ChpC is a bacterial chemosensory protein of the CheW family. The site considered here is made largely of loops, with short stretches of strand and one flanking helix, and it offers a nanobody a mix of hydrophobic side chains, acidic groups and exposed backbone.

The target sequence is: MNQAVIEQDGMSRNTPANPTPDSLTGLLLPLSDRTLLLPNVAVAELIAYRNPQVAAGLPQWYLGQVAWRDLRLPLLSFEAASSGEQQPVLGSSARVVVINALGGRPHVKFLALLVQGIPRSVRLDANLAGTAAPLVALELAAVDIGGETARIPDLAGLEEKLADAGLI

The starting nanobody is: QVQLVESGGALVQPGGSLRLSCAASGRAVSSLAIRWYRQAPGKEREWVAYIGPEPIYALYEDSVKGRFTISRDDARNTVYLQMNSLKPEDTAVYYCAAKETGSPSGKDYWGQGTQVTVSS

Predicted starting complex, target first:
Amino acid sequence: MNQAVIEQDGMSRNTPANPTPDSLTGLLLPLSDRTLLLPNVAVAELIAYRNPQVAAGLPQWYLGQVAWRDLRLPLLSFEAASSGEQQPVLGSSARVVVINALGGRPHVKFLALLVQGIPRSVRLDANLAGTAAPLVALELAAVDIGGETARIPDLAGLEEKLADAGLI
Amino acid sequence: QVQLVESGGALVQPGGSLRLSCAASGRAVSSLAIRWYRQAPGKEREWVAYIGPEPIYALYEDSVKGRFTISRDDARNTVYLQMNSLKPEDTAVYYCAAKETGSPSGKDYWGQGTQVTVSS
């Protein structure tokens, strides 16, 4: 009955001295006024934009619901939720990104974000440079990547904003 | 109502090392986005390093990459900044700042700072 330890690869796991994974793939999501950086694993699917099912009296950042597979997902404008301003103007390249929800709610597994183009893949490694760009609500950090500045979003905070509004 | 207390600042020779600590209370550090800033006399505060919650990014300003390492100890509720190969231009008051993740308010919390002096 050999249960000692099991695991491993022979050794206990340590947090690495540099927590950034060696070959993580990221996605740059183009919004109307900024770019978001997400790890690839945060994104479930990119789908075509279709007009959401809307209702009166909802916040400007809640665009309505969209169908995805057998689900109805809230479609959100990250920039409107972040700034408190009006919804962005839809561009001809608008798409919807389905993301994995982080809030741990059993009935909320996915959310949808409006984006203004096709996400671009990038490599995330120890050379990723942070920057001092000012941050606004729902932004955790800014990074310089590929000659542009992208923002790391607080998607858990976006989900809590939905919950606080009674929308999930 | 997150409170942050920095410590570990000292006088050190060029080429030396220091480890700064940012002890948090009120919330678990695993739910905070923590940044280190520094401010030299007469200069604007500048960003130095960042460590996020999960999944965790560690990000650095270009002039400190390869010399500074940010890390987090959840059991002690503390974030560290290990500073190696220190230079006189690293002399500054170092501040940690936190933003709560998962909070719509996005409020920032700041520590009071710890002085690092690298003698020339």
């Amino acid at each position: 009955m050999n249960q000692a330890v099991i695991e491993q690869d022979g050794m206990s796991r340590n947090t690495p001295a540099n927590p950034t994974p060696d070959s993580l793939t990221g996605l740059l999501l183009p919004l109307s006024d900024r770019t978001l950086l997400l790890p690839n694993v945060a994104v479930a699917e990119l789908i075509a934009y279709r007009n959401p099912q809307v209702a009166a009296g909802l916040p400007q950042w809640y665009l309505g619901q969209v169908a995805w597979r057998d689900l109805r997902l809230p479609l959100l404008s990250f920039e409107a939720a972040s700034s408190g301003e009006q919804q962005p103007v839809l561009g001809s390249s608008a798409r919807v990104v389905v993301i994995n929800a982080l809030g741990g709610r059993p009935h909320v597994k996915f959310l949808a974000l409006l984006v203004q183009g096709i996400p671009r893949s990038v490599r995330l490694d120890a050379n990723l440079a942070g920057t001092a760009a000012p941050l606004v609500a729902l932004e955790l950090a800014a990074v310089d990547i590929g000659g542009e500045t992208a923002r790391i979003p607080d998607l858990a905070g976006l989900e809590e904003k939905l919950a606080d509004a009674g929308l999930i | 109502q997150v409170q942050l207390v920095e410590s570990g600042g000292a006088l050190v020779q060029p080429g030396g090392s220091l480890r700064l600590s940012c002890a948090a209370s009120g919330r678990a550090v695993s739910s905070l986005a923590i940044r280190w800033y520094r401010q030299a006399p007469g200069k604007e505060r500048e960003w130095v390093a960042y460590i996020g919650p999960e999944p965790i990014y560690a990000l650095y300003e270009d002039s400190v990459k390869g010399r500074f390492t940010i890390s987090r100890d959840d059991a002690r509720n503390t974030v560290y900044l290990q500073m190696n190969s220190l230079k006189p231009e690293d002399t500054a008051v170092y501040y940690c700042a936190a933003k709560e993740t998962g909070s719509p308010s996005g409020k920032d919390y700041w520590g009071q700072g710890t002085q690092v002096t690298v003698s020339s």

All structures and binding outcomes below come from computation, and none has been measured. Residues are numbered sequentially along each chain, without an antibody numbering scheme. Every change is made in the nanobody and judged against the best design so far, initially the starting sequence.

Problem: L59, in the nanobody's CDR2, rests against target L128, G130 and V143. What does L59N do?

Solution: It is predicted to impair binding severely, and L59 stays. The variant has no reliably modelled position on the target. Asparagine is close to leucine in size but polar, so it probably suits this hydrophobic patch poorly.

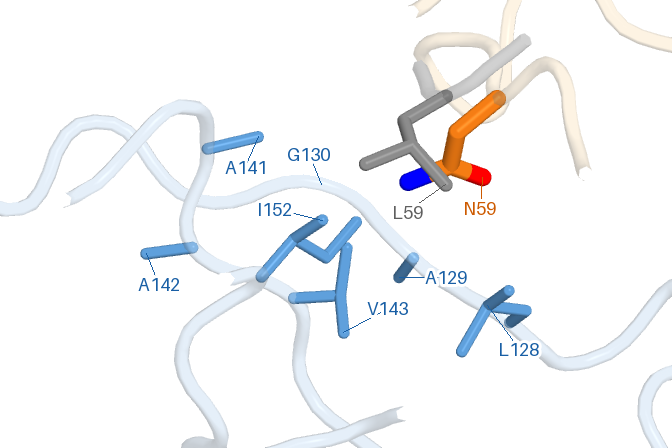
L59N near target L128, G130 and V143, with the old side chain in gray, the new one in orange and target residues in blue. In every panel, a dashed line is a polar contact in that particular model; a bond that most other predictions lack is treated as absent in the text.

Problem: A33, in CDR1, sets its methyl group against target L140. How does A33K fare?

Solution: The result is a large predicted loss, so alanine remains. No trustworthy complex emerges to show new contacts. A plausible reason is that a long, charged side chain cannot be accommodated so close to the target's leucine.

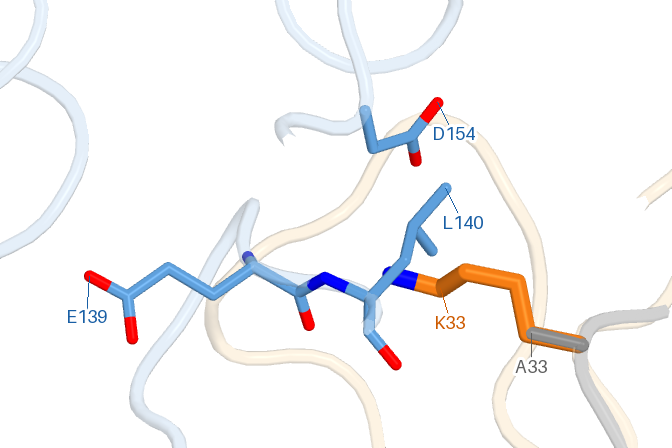
A33K, overlaid on the earlier pose, with target E139, L140 and D154.

Problem: The ring of Y57, in CDR2, lies against target I152. What happens with Y57R?

Solution: This change is expected to reduce affinity sharply and is dropped. The placement of the nanobody becomes uncertain, so any explanation is tentative, but arginine may bring a charge into surroundings that favor nonpolar surface.

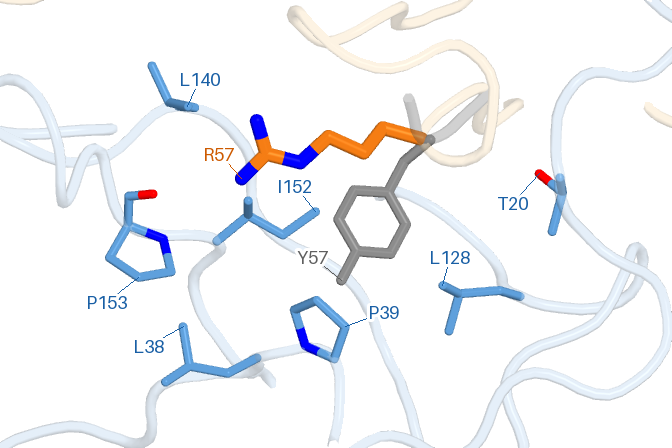
Y57R, overlaid on the earlier pose, with target P39, L128, L140 and I152.

Problem: S103, in CDR3, only grazes target D154 and G157. What comes of S103L?

Solution: A large loss is predicted, and serine stays. There is no dependable model of the bound variant, and the light original contacts do not explain the result. The loop may need a small or polar residue here to hold its shape.

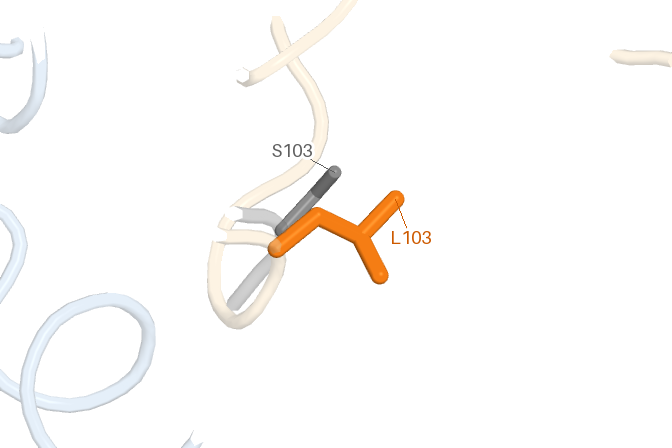
S103L, with no target residue close enough to be drawn.

Problem: K99, also in CDR3, makes only glancing contact with target E139 and L140. What is the effect of K99R?

Solution: It is predicted to improve binding greatly, and the variant becomes the best design so far. R99 hydrogen bonds to the backbone of target L135, V136 and E139 and lies against L135 and L140. Both side chains are positive, so the likely advantage is arginine's flat guanidinium group, which can donate hydrogen bonds in several directions.

The nanobody also shifts. Its R35 reaches target A141, framework W47 trades target T131 for L128 and A129, Y50 leaves target L140, and Y57 leaves target I152.

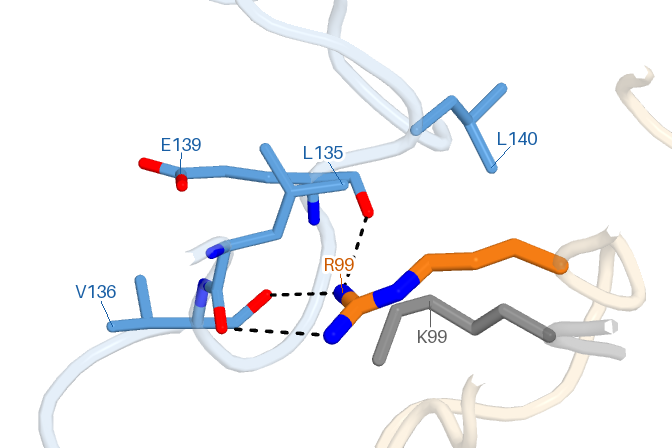
K99R with target L135, V136, E139 and L140.

Problem: In this shifted arrangement, nanobody Y57 touches target P39 and L124. How does Y57P compare?

Solution: This is a predicted gain, and P57 joins R99 in the best design so far. Proline sits against target D125 and L128 as the nanobody moves again. Its R35 swaps target A141 for L135, while W47 goes from target L128 and A129 to T131 and A132. A compact, uncharged ring that stiffens CDR2 may fit better than tyrosine, without the charge that arginine brought earlier.

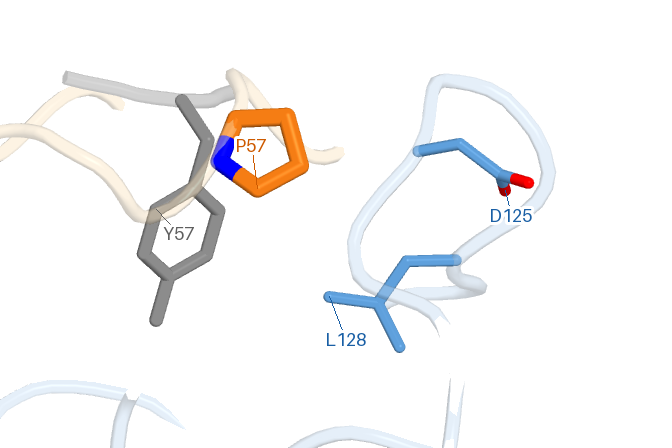
Y57P with target D125 and L128, the earlier nanobody overlaid on the variant's pose.

Problem: Y50, in CDR2, leans on target A141. Where does Y50N lead?

Solution: It is expected to reduce affinity, so tyrosine is retained. The shorter asparagine hardly reaches target A141, which suggests that the aromatic ring fills useful space at the interface.

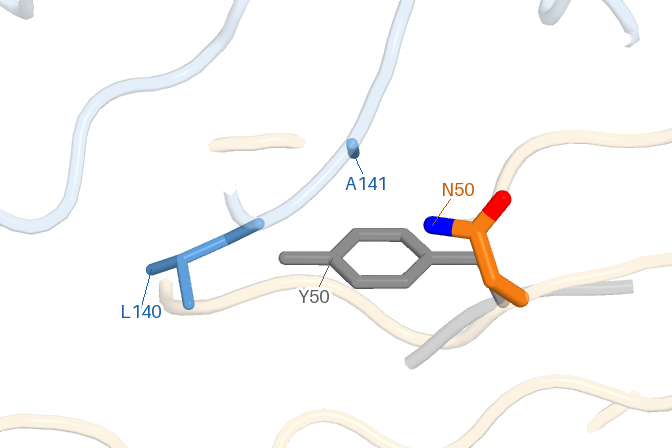
Y50N with target L140 and A141.

Problem: Nanobody R99 now hydrogen bonds to the backbone of target V136 and E139 and rests on L140. With P57 in place, what does R99K do?

Solution: Going back to lysine is predicted to impair binding greatly, and R99 stays. K99 touches target L135 but makes none of those backbone bonds. Nanobody P104 picks up target E160, evidently without compensating. Positive charge alone seems insufficient at position 99.

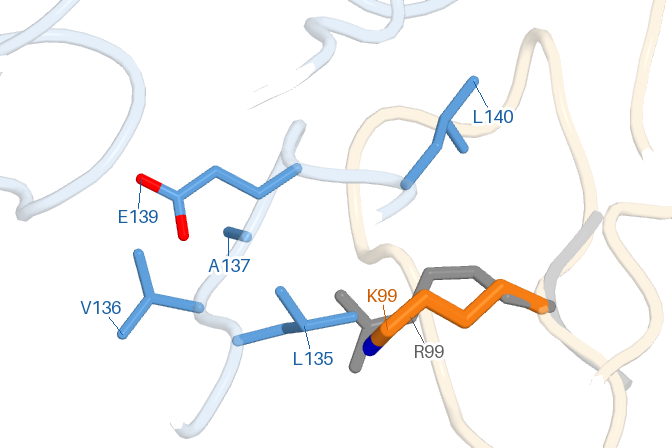
R99K with target L135, V136, E139 and L140.

Problem: G102, in CDR3, uses its backbone to hydrogen bond to target D154. What follows from G102V?

Solution: The predicted loss is large, and glycine is kept. Valine contacts target E160, but the bond to D154 disappears, and nanobody P57 loses touch with target L128. Glycine probably allows a close approach or a backbone turn that a branched side chain prevents.

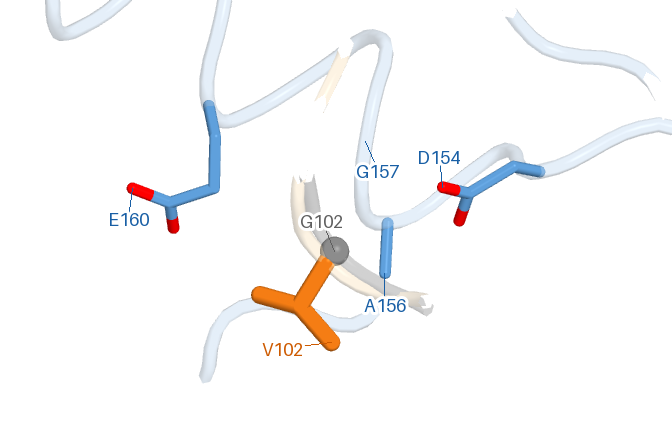
G102V with target D154, A156, G157 and E160.

Problem: Nanobody R99 still holds the backbone of target V136 and E139, alongside L140. How does the design respond to R99H?

Solution: Affinity is expected to fall steeply, and the change is set aside. H99 keeps contact with target L140 and hydrogen bonds to D154. Elsewhere, nanobody R35 bonds to the backbone of target L140, Y50 touches that same leucine, and P104 meets target E160. These additions apparently cannot replace the bonds to target V136 and E139, which histidine may be too short to reach.

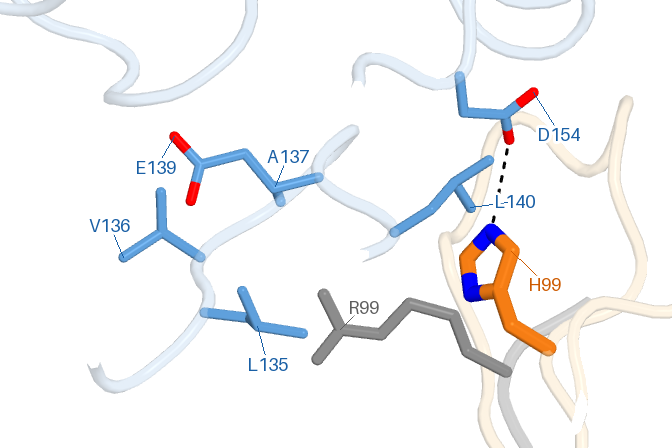
R99H with target V136, E139, L140 and D154.

Problem: R99S puts a small hydroxyl side chain where arginine meets target V136, E139 and L140. What is the result?

Solution: It brings a large predicted loss, leaving arginine in place. Serine merely brushes target L140. Nanobody R35 again bonds to that residue's backbone and Y50 again touches it, but arginine's bonds are gone. Taken together, lysine, histidine and serine suggest that this position needs both reach and a broad hydrogen bonding tip.

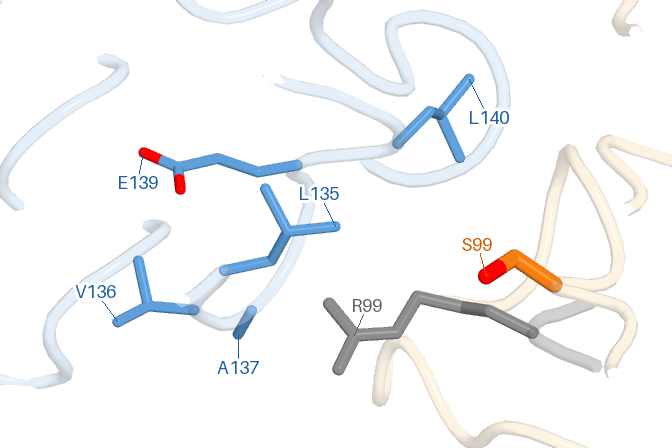
R99S with target L135, V136, E139 and L140.

Problem: P104, in CDR3, sits against K161 on the target's helix. What does P104M bring?

Solution: Predicted binding is about the same, and the best design so far keeps proline. Methionine also touches target K161. Nanobody R35 gains target A141, W47 moves from target T131 and A132 to L128 and A129, and P57 loses target L128. These rearrangements may roughly cancel.

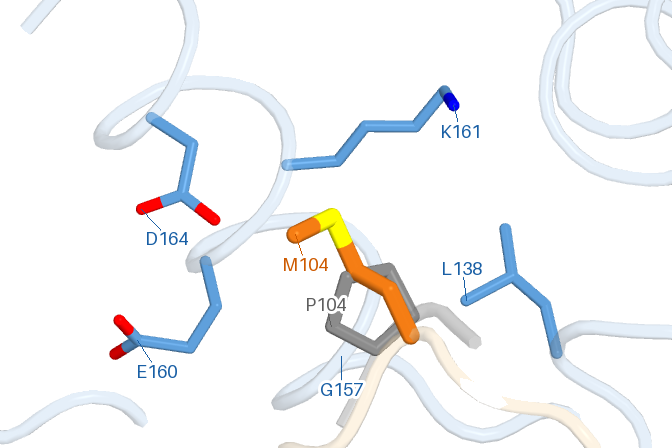
P104M with target L138, E160, K161 and D164.

Problem: P104S places a polar residue at the same contact with target K161. How does it compare with proline?

Solution: Expected affinity is essentially unchanged, so P104 remains. Serine preserves the contact and adds a hydrogen bond to target D164, while nanobody Y50 reaches target L140. The new bond may be worth little more than the bonds to water it replaces. With proline, methionine and serine all comparable, this position appears tolerant.

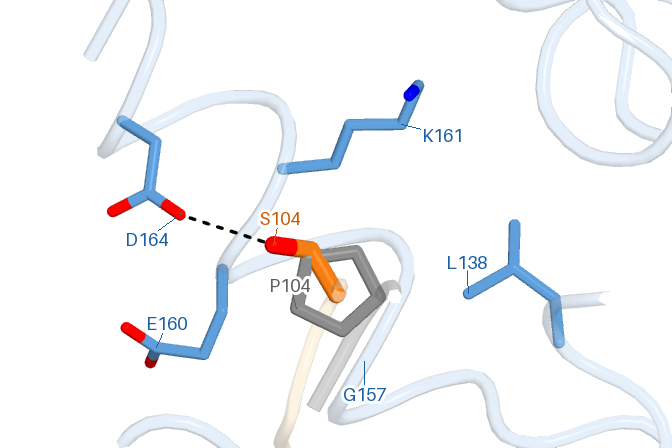
P104S with target L138, E160, K161 and D164.

Problem: P55, in CDR2, lies against target P39. What happens with P55Y?

Solution: The change is predicted to impair binding and is not carried forward. Tyrosine hydrogen bonds to the backbone of target L37 and touches L38 and P39, so the contacts do not explain the loss. Proline's restraint on the loop may matter more than the added interactions.

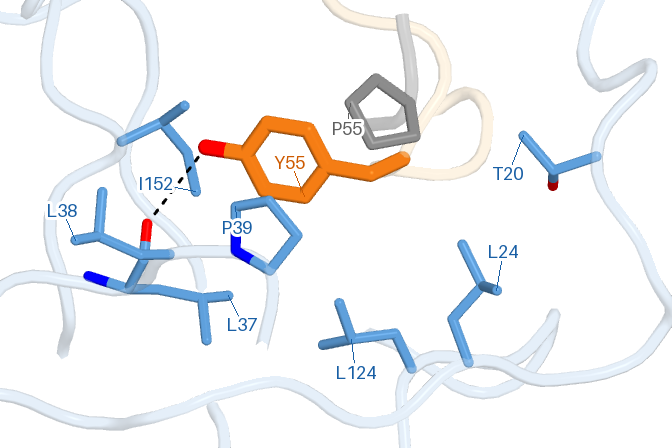
P55Y with target L37, L38 and P39.

Problem: T101, in CDR3, rests on target L140. What is the effect of T101I?

Solution: It is expected to enhance affinity, and I101 enters the best design so far. Isoleucine keeps the contact with target L140, which nanobody Y50 now touches as well. Like threonine, isoleucine branches next to the backbone, but its side chain is larger and wholly nonpolar, so it probably covers the leucine better.

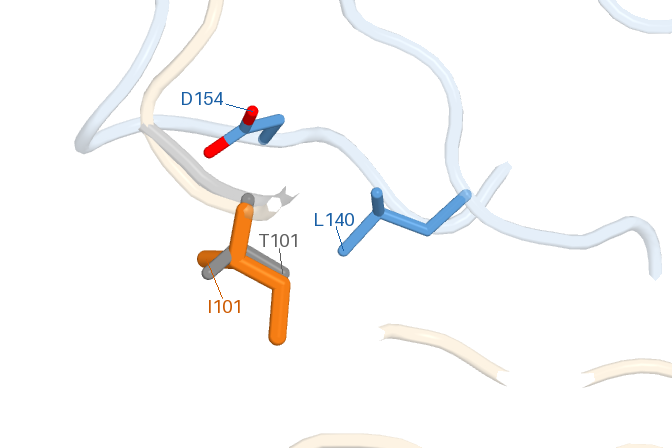
T101I with target L140 and D154.

Problem: Nanobody L59 continues to sit among target L128, G130 and V143. How does L59E fare?

Solution: It gives a large predicted loss, and leucine stays. The nanobody is modelled in a different pose, with E59 against target H107. As with asparagine, the likely cause is a polar group that is costly to bury in the original hydrophobic patch, here with a negative charge besides.

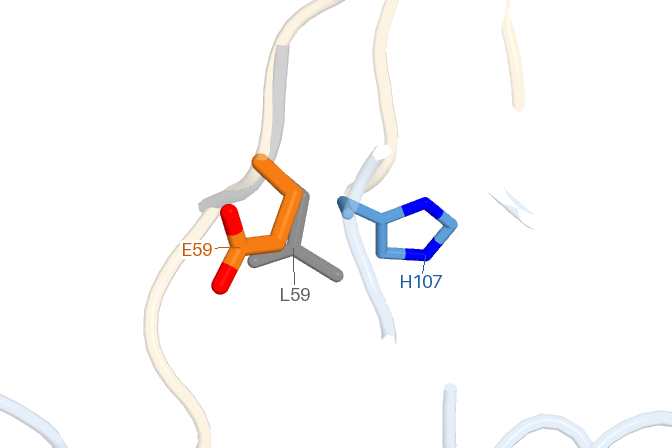
L59E with target H107, the earlier nanobody overlaid on the variant's pose.

The best design overall carries Y57P, K99R and T101I. It is predicted to bind far better than the starting nanobody, and its interface is modelled with confidence.

Its sequence is: QVQLVESGGALVQPGGSLRLSCAASGRAVSSLAIRWYRQAPGKEREWVAYIGPEPIPALYEDSVKGRFTISRDDARNTVYLQMNSLKPEDTAVYYCAAREIGSPSGKDYWGQGTQVTVSS

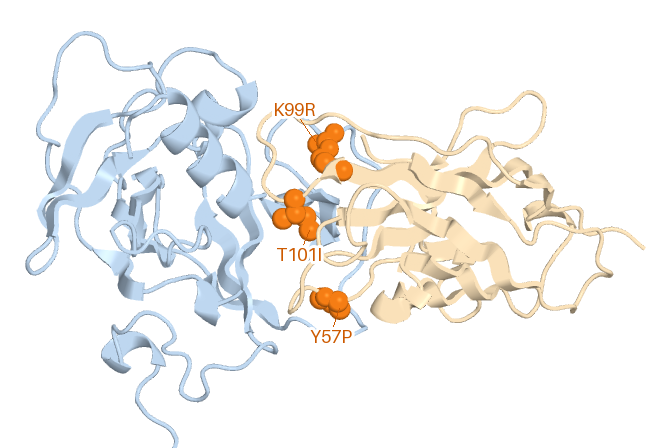
The final complex, with ChpC in pale blue, the nanobody in pale orange, and the side chains changed by Y57P, K99R and T101I as orange spheres.

Against ChpC, the predictions favor a binder that combines hydrogen bonds to exposed backbone with close nonpolar packing. In CDR3, that means arginine at 99 to reach the backbone of target V136 and E139, and glycine at 102 to bond with target D154. Around target L140, they favor a small alanine at binder position 33, an aromatic tyrosine at 50 and a hydrophobic isoleucine at 101. In CDR2, they favor leucine at 59 against target L128, G130 and V143, along with compact prolines at 55 and 57. Binder position 104 leaves room for choice.

The predictions argue against polar or charged residues at binder position 59, long positive side chains at 33 or 57, added hydrophobic bulk at 102 or 103, and lysine or shorter substitutes for R99. They also caution against judging a change by the contacts it adds, since new hydrogen bonds from Y55, H99 and S104 come with no predicted gain.